The target was a four helix bundle protein from the Bacteroidota/Chlorobiota group.

Target sequence: MKDFRVLRVWEKSHQLVLDIYAISKNFPKDELFGLVSQIRRSAVSIPSNISERCGRLSDAELAKFMVIASGSASELEYQLLLSKDLHFLTLDEYEILANDLTEIHKMLNSFIKKLNSK

Starting binder sequence: QELSPIAEAILARRAIRAQATPEQRALLFAIDEEFIEEAEKIDDPTEAKKELSELRRKSIKNAPEEDKELVRAHAEQLVIAHVESLIAQQ

Here is the predicted structure of the unmutated complex.
Amino acid sequence: MKDFRVLRVWEKSHQLVLDIYAISKNFPKDELFGLVSQIRRSAVSIPSNISERCGRLSDAELAKFMVIASGSASELEYQLLLSKDLHFLTLDEYEILANDLTEIHKMLNSFIKKLNSK
Amino acid sequence: QELSPIAEAILARRAIRAQATPEQRALLFAIDEEFIEEAEKIDDPTEAKKELSELRRKSIKNAPEEDKELVRAHAEQLVIAHVESLIAQQ
Repeated sequence: MKDFRVLRVWEKSHQLVLDIYAISKNFPKDELFGLVSQIRRSAVSIPSNISERCGRLSDAELAKFMVIASGSASELEYQLLLSKDLHFLTLDEYEILANDLTEIHKMLNSFIKKLNSK
Repeated sequence: QELSPIAEAILARRAIRAQATPEQRALLFAIDEEFIEEAEKIDDPTEAKKELSELRRKSIKNAPEEDKELVRAHAEQLVIAHVESLIAQQ
């Protein structure tokens, strides 16, 4: 994909995935197949749906995948909040990750609007 | 102290990526992925520090000469983040 906005949102979401993988090692081991698995899956879904499909699809088809990515961002927003409330993330860790995710989510929604407006 | 070592490592890596070229960012992402793959195999913080410090040295050695200082700084923060995550888990 050659659209700089798509590249930027992909890079930011990929960075977030890598940060989540590193920090979720901190979570209790009995959450490995619970919350850790769910958070990592939601995070990976974001750049996966942005990735290789952008160069081949119509705007309508691309918008569908961006909507999936946006839904994954919403799911991850809840999972990060839960992680903070359960004390698996410190407040500062949560705020860094949540702020990144909010920016990514806004970029996705803006892109979806643009694709749908033609 | 208000930031955890993990949070500090995240912010430090962002600052490094912000000054990087697209090719350098791709290199740093590849290094991130290698660290995650290796760190997932290790549950002991002492073993992680040893193995990931060794991976850092290899990453620096294998980097283009002009990128070695960038890789050094970035991989240092990766060692910190992964080791500190294991320590906090204990």

All structures and outcomes here were predicted by computer, not measured in an experiment.

The p.Glu40Lys candidate showed reduced predicted binding to the target. In the parent, at this point the starting design, Glu40 on the binder's second helix formed a salt bridge with target Arg40. The candidate could not be placed reliably, but reversing the charge probably turned that attraction into repulsion.

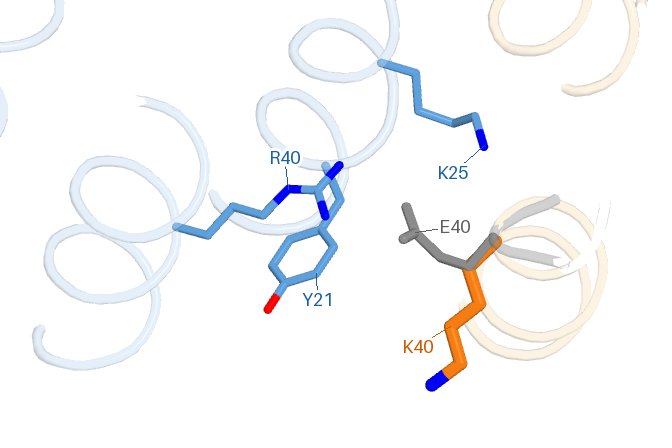
The p.Glu40Lys change, with the old side chain in gray, the new one in orange, and target Tyr21, Lys25 and Arg40 in blue. Here and below, any dashes link polar atoms that lie close in one sampled model; the discussion ignores those that don't recur across predictions.

With p.Phe29Val, the binder was expected to bind much less tightly. Phe29, also on the second helix, had spread its ring across target Glu11, His14, Gln15 and Leu18. The new arrangement was uncertain, though a short, branched valine was unlikely to cover so broad a patch.

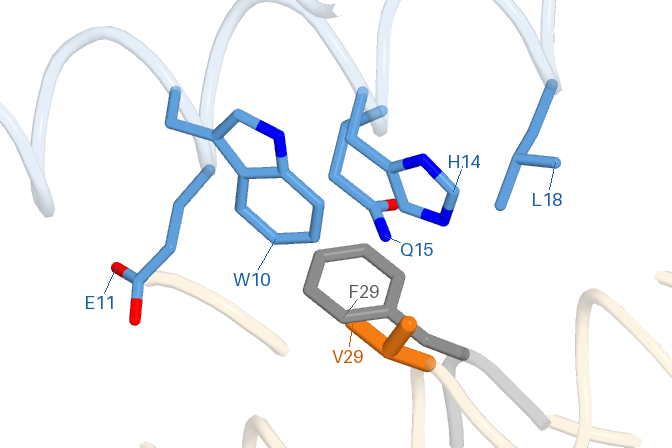
The p.Phe29Val change beside target Trp10, Glu11, His14, Gln15 and Leu18.

The p.Ser85Tyr candidate was dropped, as it was predicted to bind the target worse. Ser85, on the binder's fourth helix, had hydrogen bonded to the backbone of target Ala22. No dependable structure emerged for tyrosine, whose ring may have been too bulky for such a close approach to the main chain.

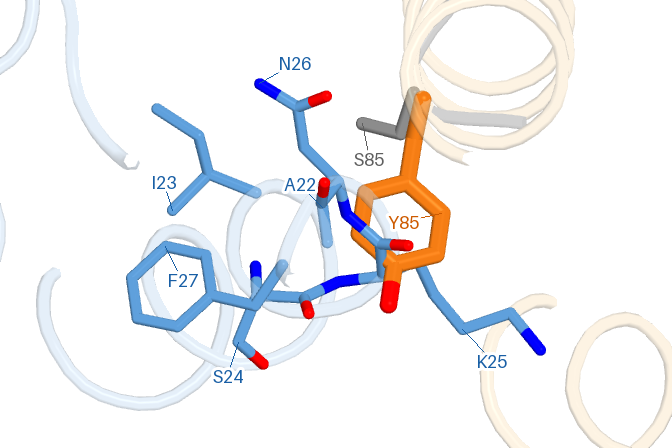
The p.Ser85Tyr candidate overlaid on the parent's pose, with target Ala22 through Phe27.

With p.Ser4Gln, the computed affinity for the target fell sharply. Ser4, in the binder's opening loop, had hydrogen bonded to target Asp92 through its backbone, while also touching and hydrogen bonding to target Glu93. Glutamine's contacts were unresolved. It can form hydrogen bonds too, but its greater length plausibly spoiled the geometry.

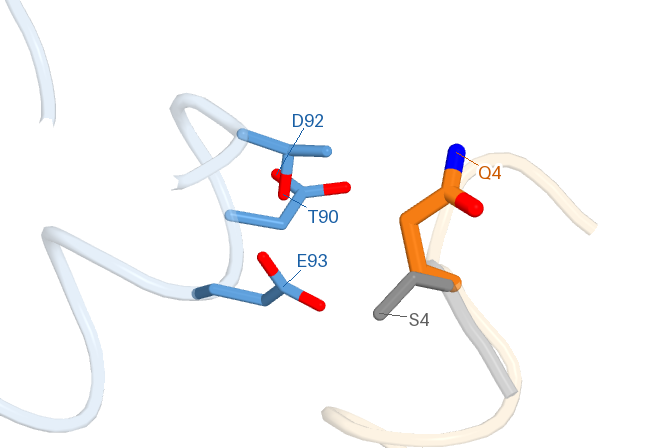
The p.Ser4Gln change beside target Thr90, Asp92 and Glu93.

The modelled interaction of the p.Arg25His candidate lost much of its strength against the parent. Arg25, on the binder's second helix, had made a salt bridge with target Glu11. Histidine is shorter and mostly uncharged at neutral pH, so it probably could not maintain the pairing, although the complex was too uncertain to confirm this.

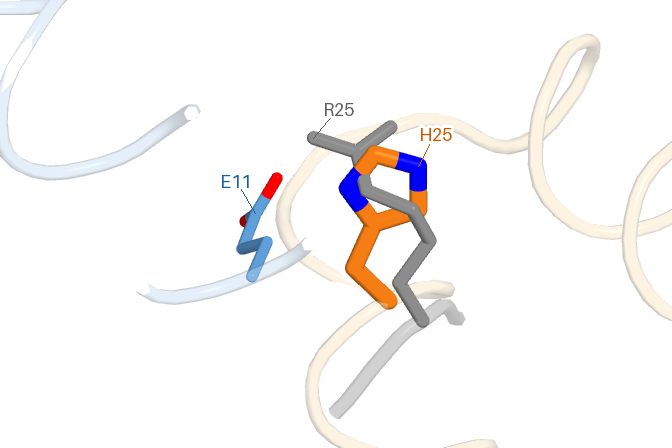
The p.Arg25His change beside target Glu11.

Candidate p.Glu40Asp behaved in the prediction as roughly equivalent to the parent, which was retained. The salt bridge to target Arg40 gave way to a glancing contact with target Lys25. Since lysine had hurt here and aspartate did not, negative charge may have mattered more than that particular bridge.

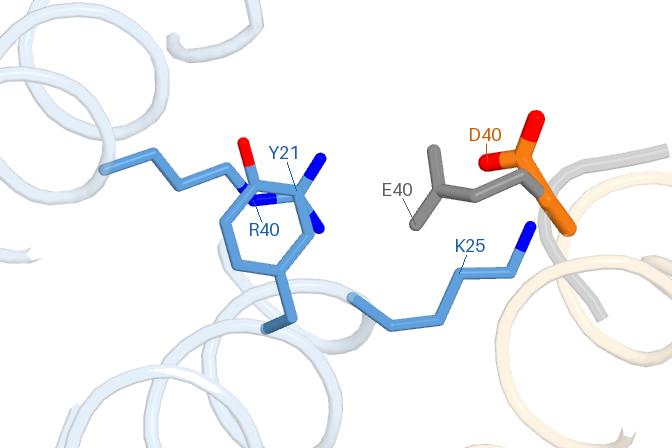
The p.Glu40Asp change beside target Tyr21, Lys25 and Arg40.

The p.Ala39Ser candidate showed improved predicted binding and became the parent. Ala39, on the binder's second helix, had only grazed target Lys25, whereas serine hydrogen bonded to it. That bond came from the binder's backbone rather than the new hydroxyl, so serine may have helped by subtly repositioning the main chain.

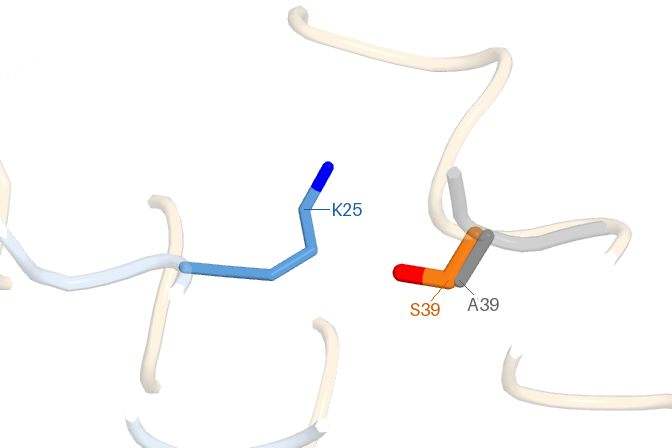
The p.Ala39Ser change beside target Lys25.

With p.Phe29Asn, the binder was expected to bind far less tightly. In the new parent, the ring lay against target His14, Gln15 and Leu18, of which asparagine kept only His14. Elsewhere, binder Ser4 lost its packing against target Glu93. A small polar amide seemed a poor substitute for a broad hydrophobic face, especially opposite a leucine.

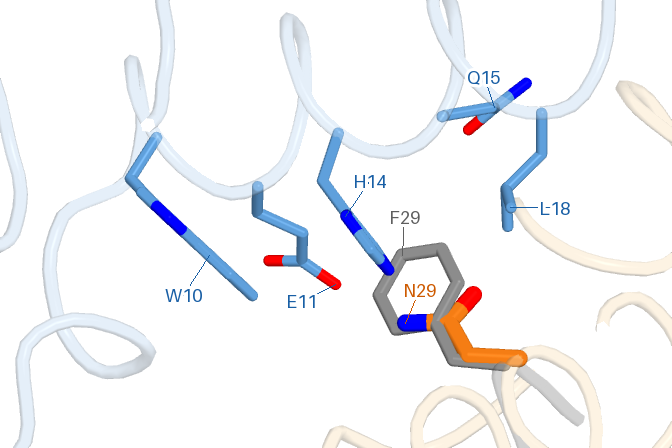
The p.Phe29Asn change beside target Trp10, Glu11, His14, Gln15 and Leu18.

The p.Ser4Tyr candidate was discarded, with far worse predicted binding. Whether the hydrogen bonds to target Asp92 and Glu93 survived was unclear, because the binder's placement was unreliable. Tyrosine kept a hydroxyl but held it at the end of a large ring. Together with the glutamine result, this suggested that the loop needed a small residue.

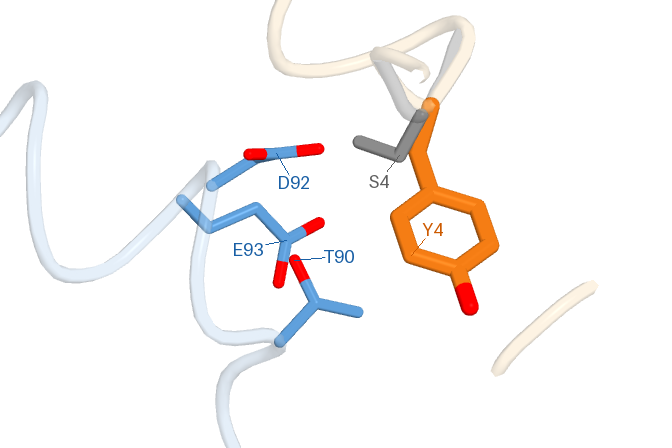
The p.Ser4Tyr change beside target Thr90, Asp92 and Glu93.

With p.Phe29Leu, the predicted affinity fell steeply. No trustworthy picture showed what replaced the ring's contacts with target His14, Gln15 and Leu18. Leucine is sizeable and hydrophobic, so its failure implied that the flat aromatic shape also mattered.

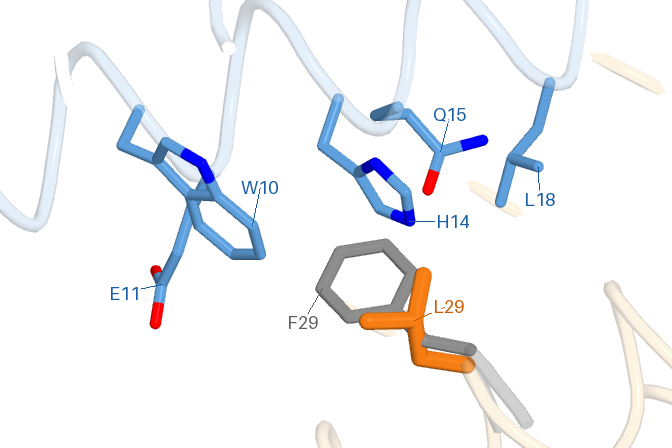
The p.Phe29Leu change beside target Trp10, Glu11, His14, Gln15 and Leu18.

The computed interaction of the p.Glu40Gln candidate lost strength against the parent. In place of the salt bridge, glutamine merely brushed target Tyr21, Lys25 and Arg40, and contact with target Asn26 passed from binder Ser85 to Ala88. Glutamine has nearly glutamate's shape without its charge, which strengthened the case for an acidic side chain here.

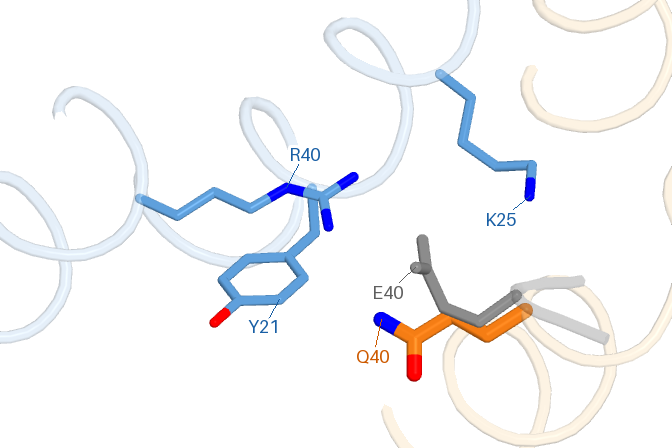
The p.Glu40Gln change beside target Tyr21, Lys25 and Arg40.

Candidate p.Ser39Tyr was modelled as binding about as well as the parent and was not carried forward. Tyrosine rested against target Lys25 instead of hydrogen bonding to it. Binder Ile42 also lost its backbone bond to that lysine, and binder Ser85 its contact with target Asn26. The new packing may have offset these losses.

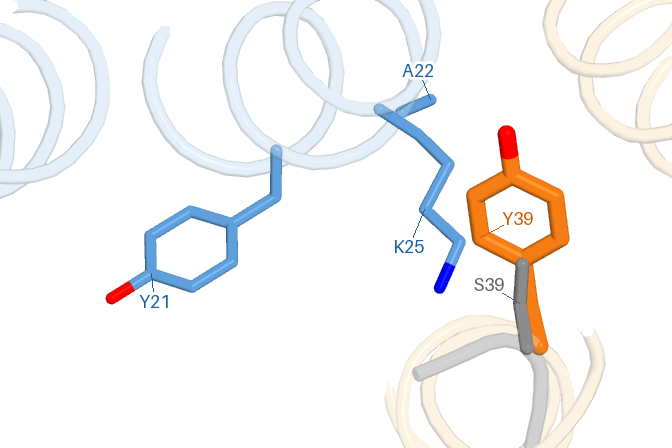
The p.Ser39Tyr change beside target Tyr21, Ala22 and Lys25.

The p.Ile36Val candidate showed stronger predicted binding and became the parent, retaining Ser39. On the binder's second helix, isoleucine had touched target Leu18 and Tyr21. Valine, a carbon smaller, kept only Tyr21, and binder Ser85 no longer leaned on target Asn26. These lost contacts did not explain the gain.

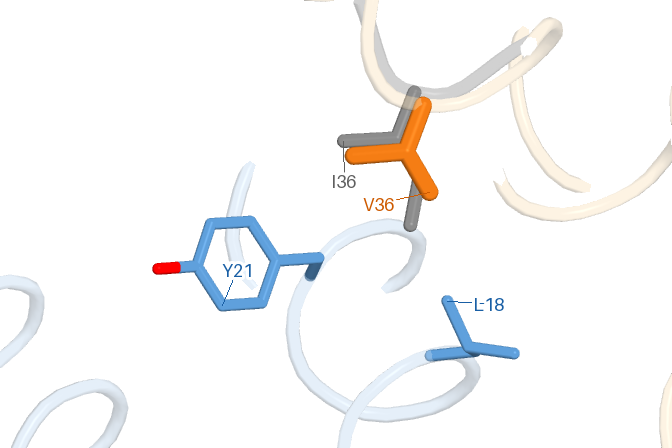
The p.Ile36Val change beside target Leu18 and Tyr21.

With p.His82Tyr, the binder was expected to bind about as tightly, and the parent stayed. His82, on the binder's fourth helix, had sat against target Ala22. Tyrosine kept that contact and reached target Lys25, while binder Ser85 regained target Asn26. There appeared to be room for a larger ring, but the added contact brought no clear benefit.

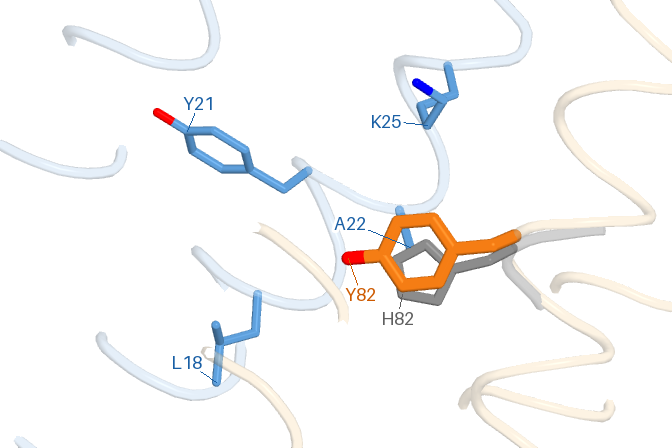
The p.His82Tyr change beside target Leu18, Tyr21, Ala22 and Lys25.

The p.Arg13Pro candidate was set aside, being predicted to bind far worse. Arg13, on the binder's first helix, had formed a salt bridge with target Asp19. Proline removes both the charge and the backbone amide hydrogen that helps hold a helix together. Either could have contributed, and no reliable complex was available to distinguish them.

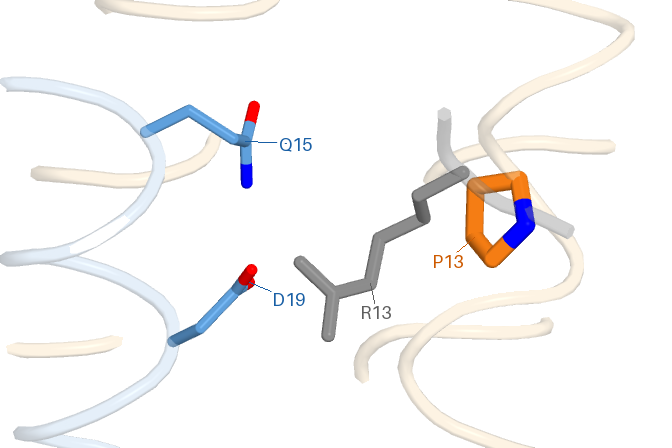
The p.Arg13Pro candidate overlaid on the parent's pose, with target Gln15 and Asp19.

With p.Ile10Met, the predicted affinity rose substantially, and this candidate became the parent. Ile10, on the binder's first helix, had rested against target Asp19. Methionine kept that contact and extended to target Glu93, Ile96 and Leu97. Nearby, binder Ala7 gained contact with target Asp92, and binder Arg14 with target Gln15 and Ile96. The longer, flexible side chain probably reached hydrophobic surface that branched isoleucine could not, letting the helix settle more snugly.

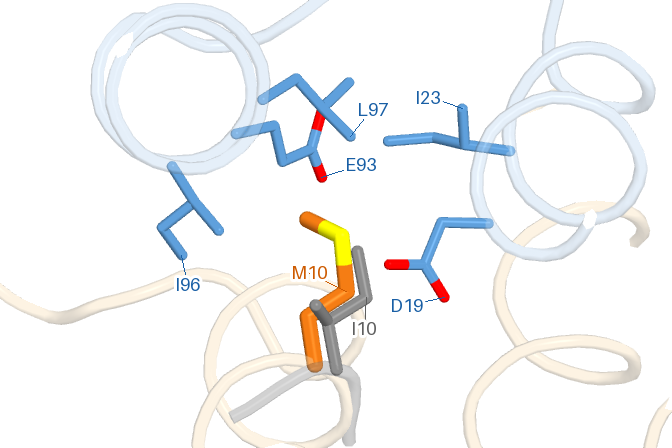
The p.Ile10Met change beside target Asp19, Ile23, Glu93, Ile96 and Leu97.

The modelled interaction of the p.Phe29Trp candidate was much weaker than the parent's. Phenylalanine had contacted target Glu11, His14, Gln15 and Leu18. Tryptophan added target Trp10 and exchanged the Gln15 packing for a hydrogen bond. Binder Ile6, Arg17 and Ser85 gained contacts, but binder Arg14 lost its packing against target Gln15 and Ile96, and binder Gln89 its backbone bond to target Asn26. The larger ring may have shifted the whole binder out of its preferred fit.

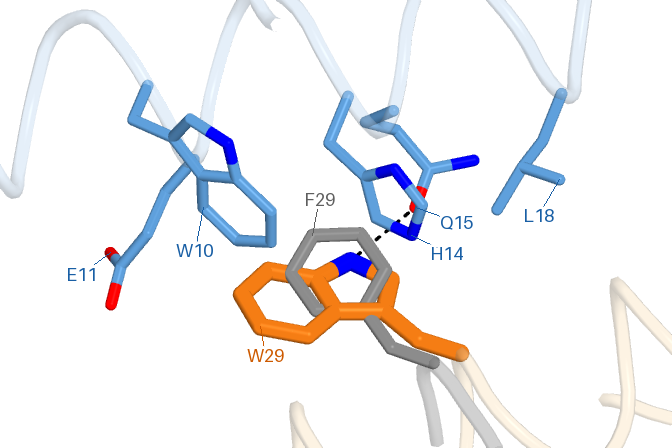
The p.Phe29Trp change beside target Trp10, Glu11, His14, Gln15 and Leu18.

The best design overall was p.Ile10Met+p.Ile36Val+p.Ala39Ser. Its interface was modelled with confidence, and it was predicted to bind far better than the starting design.

Final binder sequence: QELSPIAEAMLARRAIRAQATPEQRALLFAIDEEFVEESEKIDDPTEAKKELSELRRKSIKNAPEEDKELVRAHAEQLVIAHVESLIAQQ

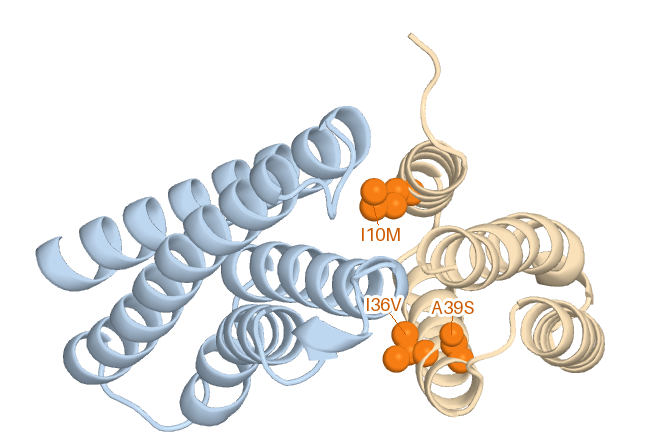
The final complex, with the target in pale blue, the binder in pale orange, and the side chains that differ from the start as orange spheres.

Taken together, the predictions favored well-fitted hydrophobic side chains: phenylalanine at binder position 29 against target His14, Gln15 and Leu18, methionine at 10 reaching target Ile96 and Leu97, and compact valine at 36 against target Tyr21. They also favored complementary charges, with binder Arg13 and Arg25 facing target Asp19 and Glu11, and an acidic residue at binder position 40 near target Arg40 and Lys25. Serine suited the close hydrogen bonding at binder positions 4, beside target Asp92 and Glu93, and 85, against the backbone of target Ala22. At binder position 39, next to target Lys25, serine was preferred to alanine, and tyrosine did about as well as serine.

The predictions disfavored enlarging binder Ser4 or Ser85, removing or reversing those charges, placing proline at position 13, and every tested replacement of Phe29, whether smaller or larger. Extra contact alone was an unreliable guide, and the shape and charge that each site called for appeared to matter more.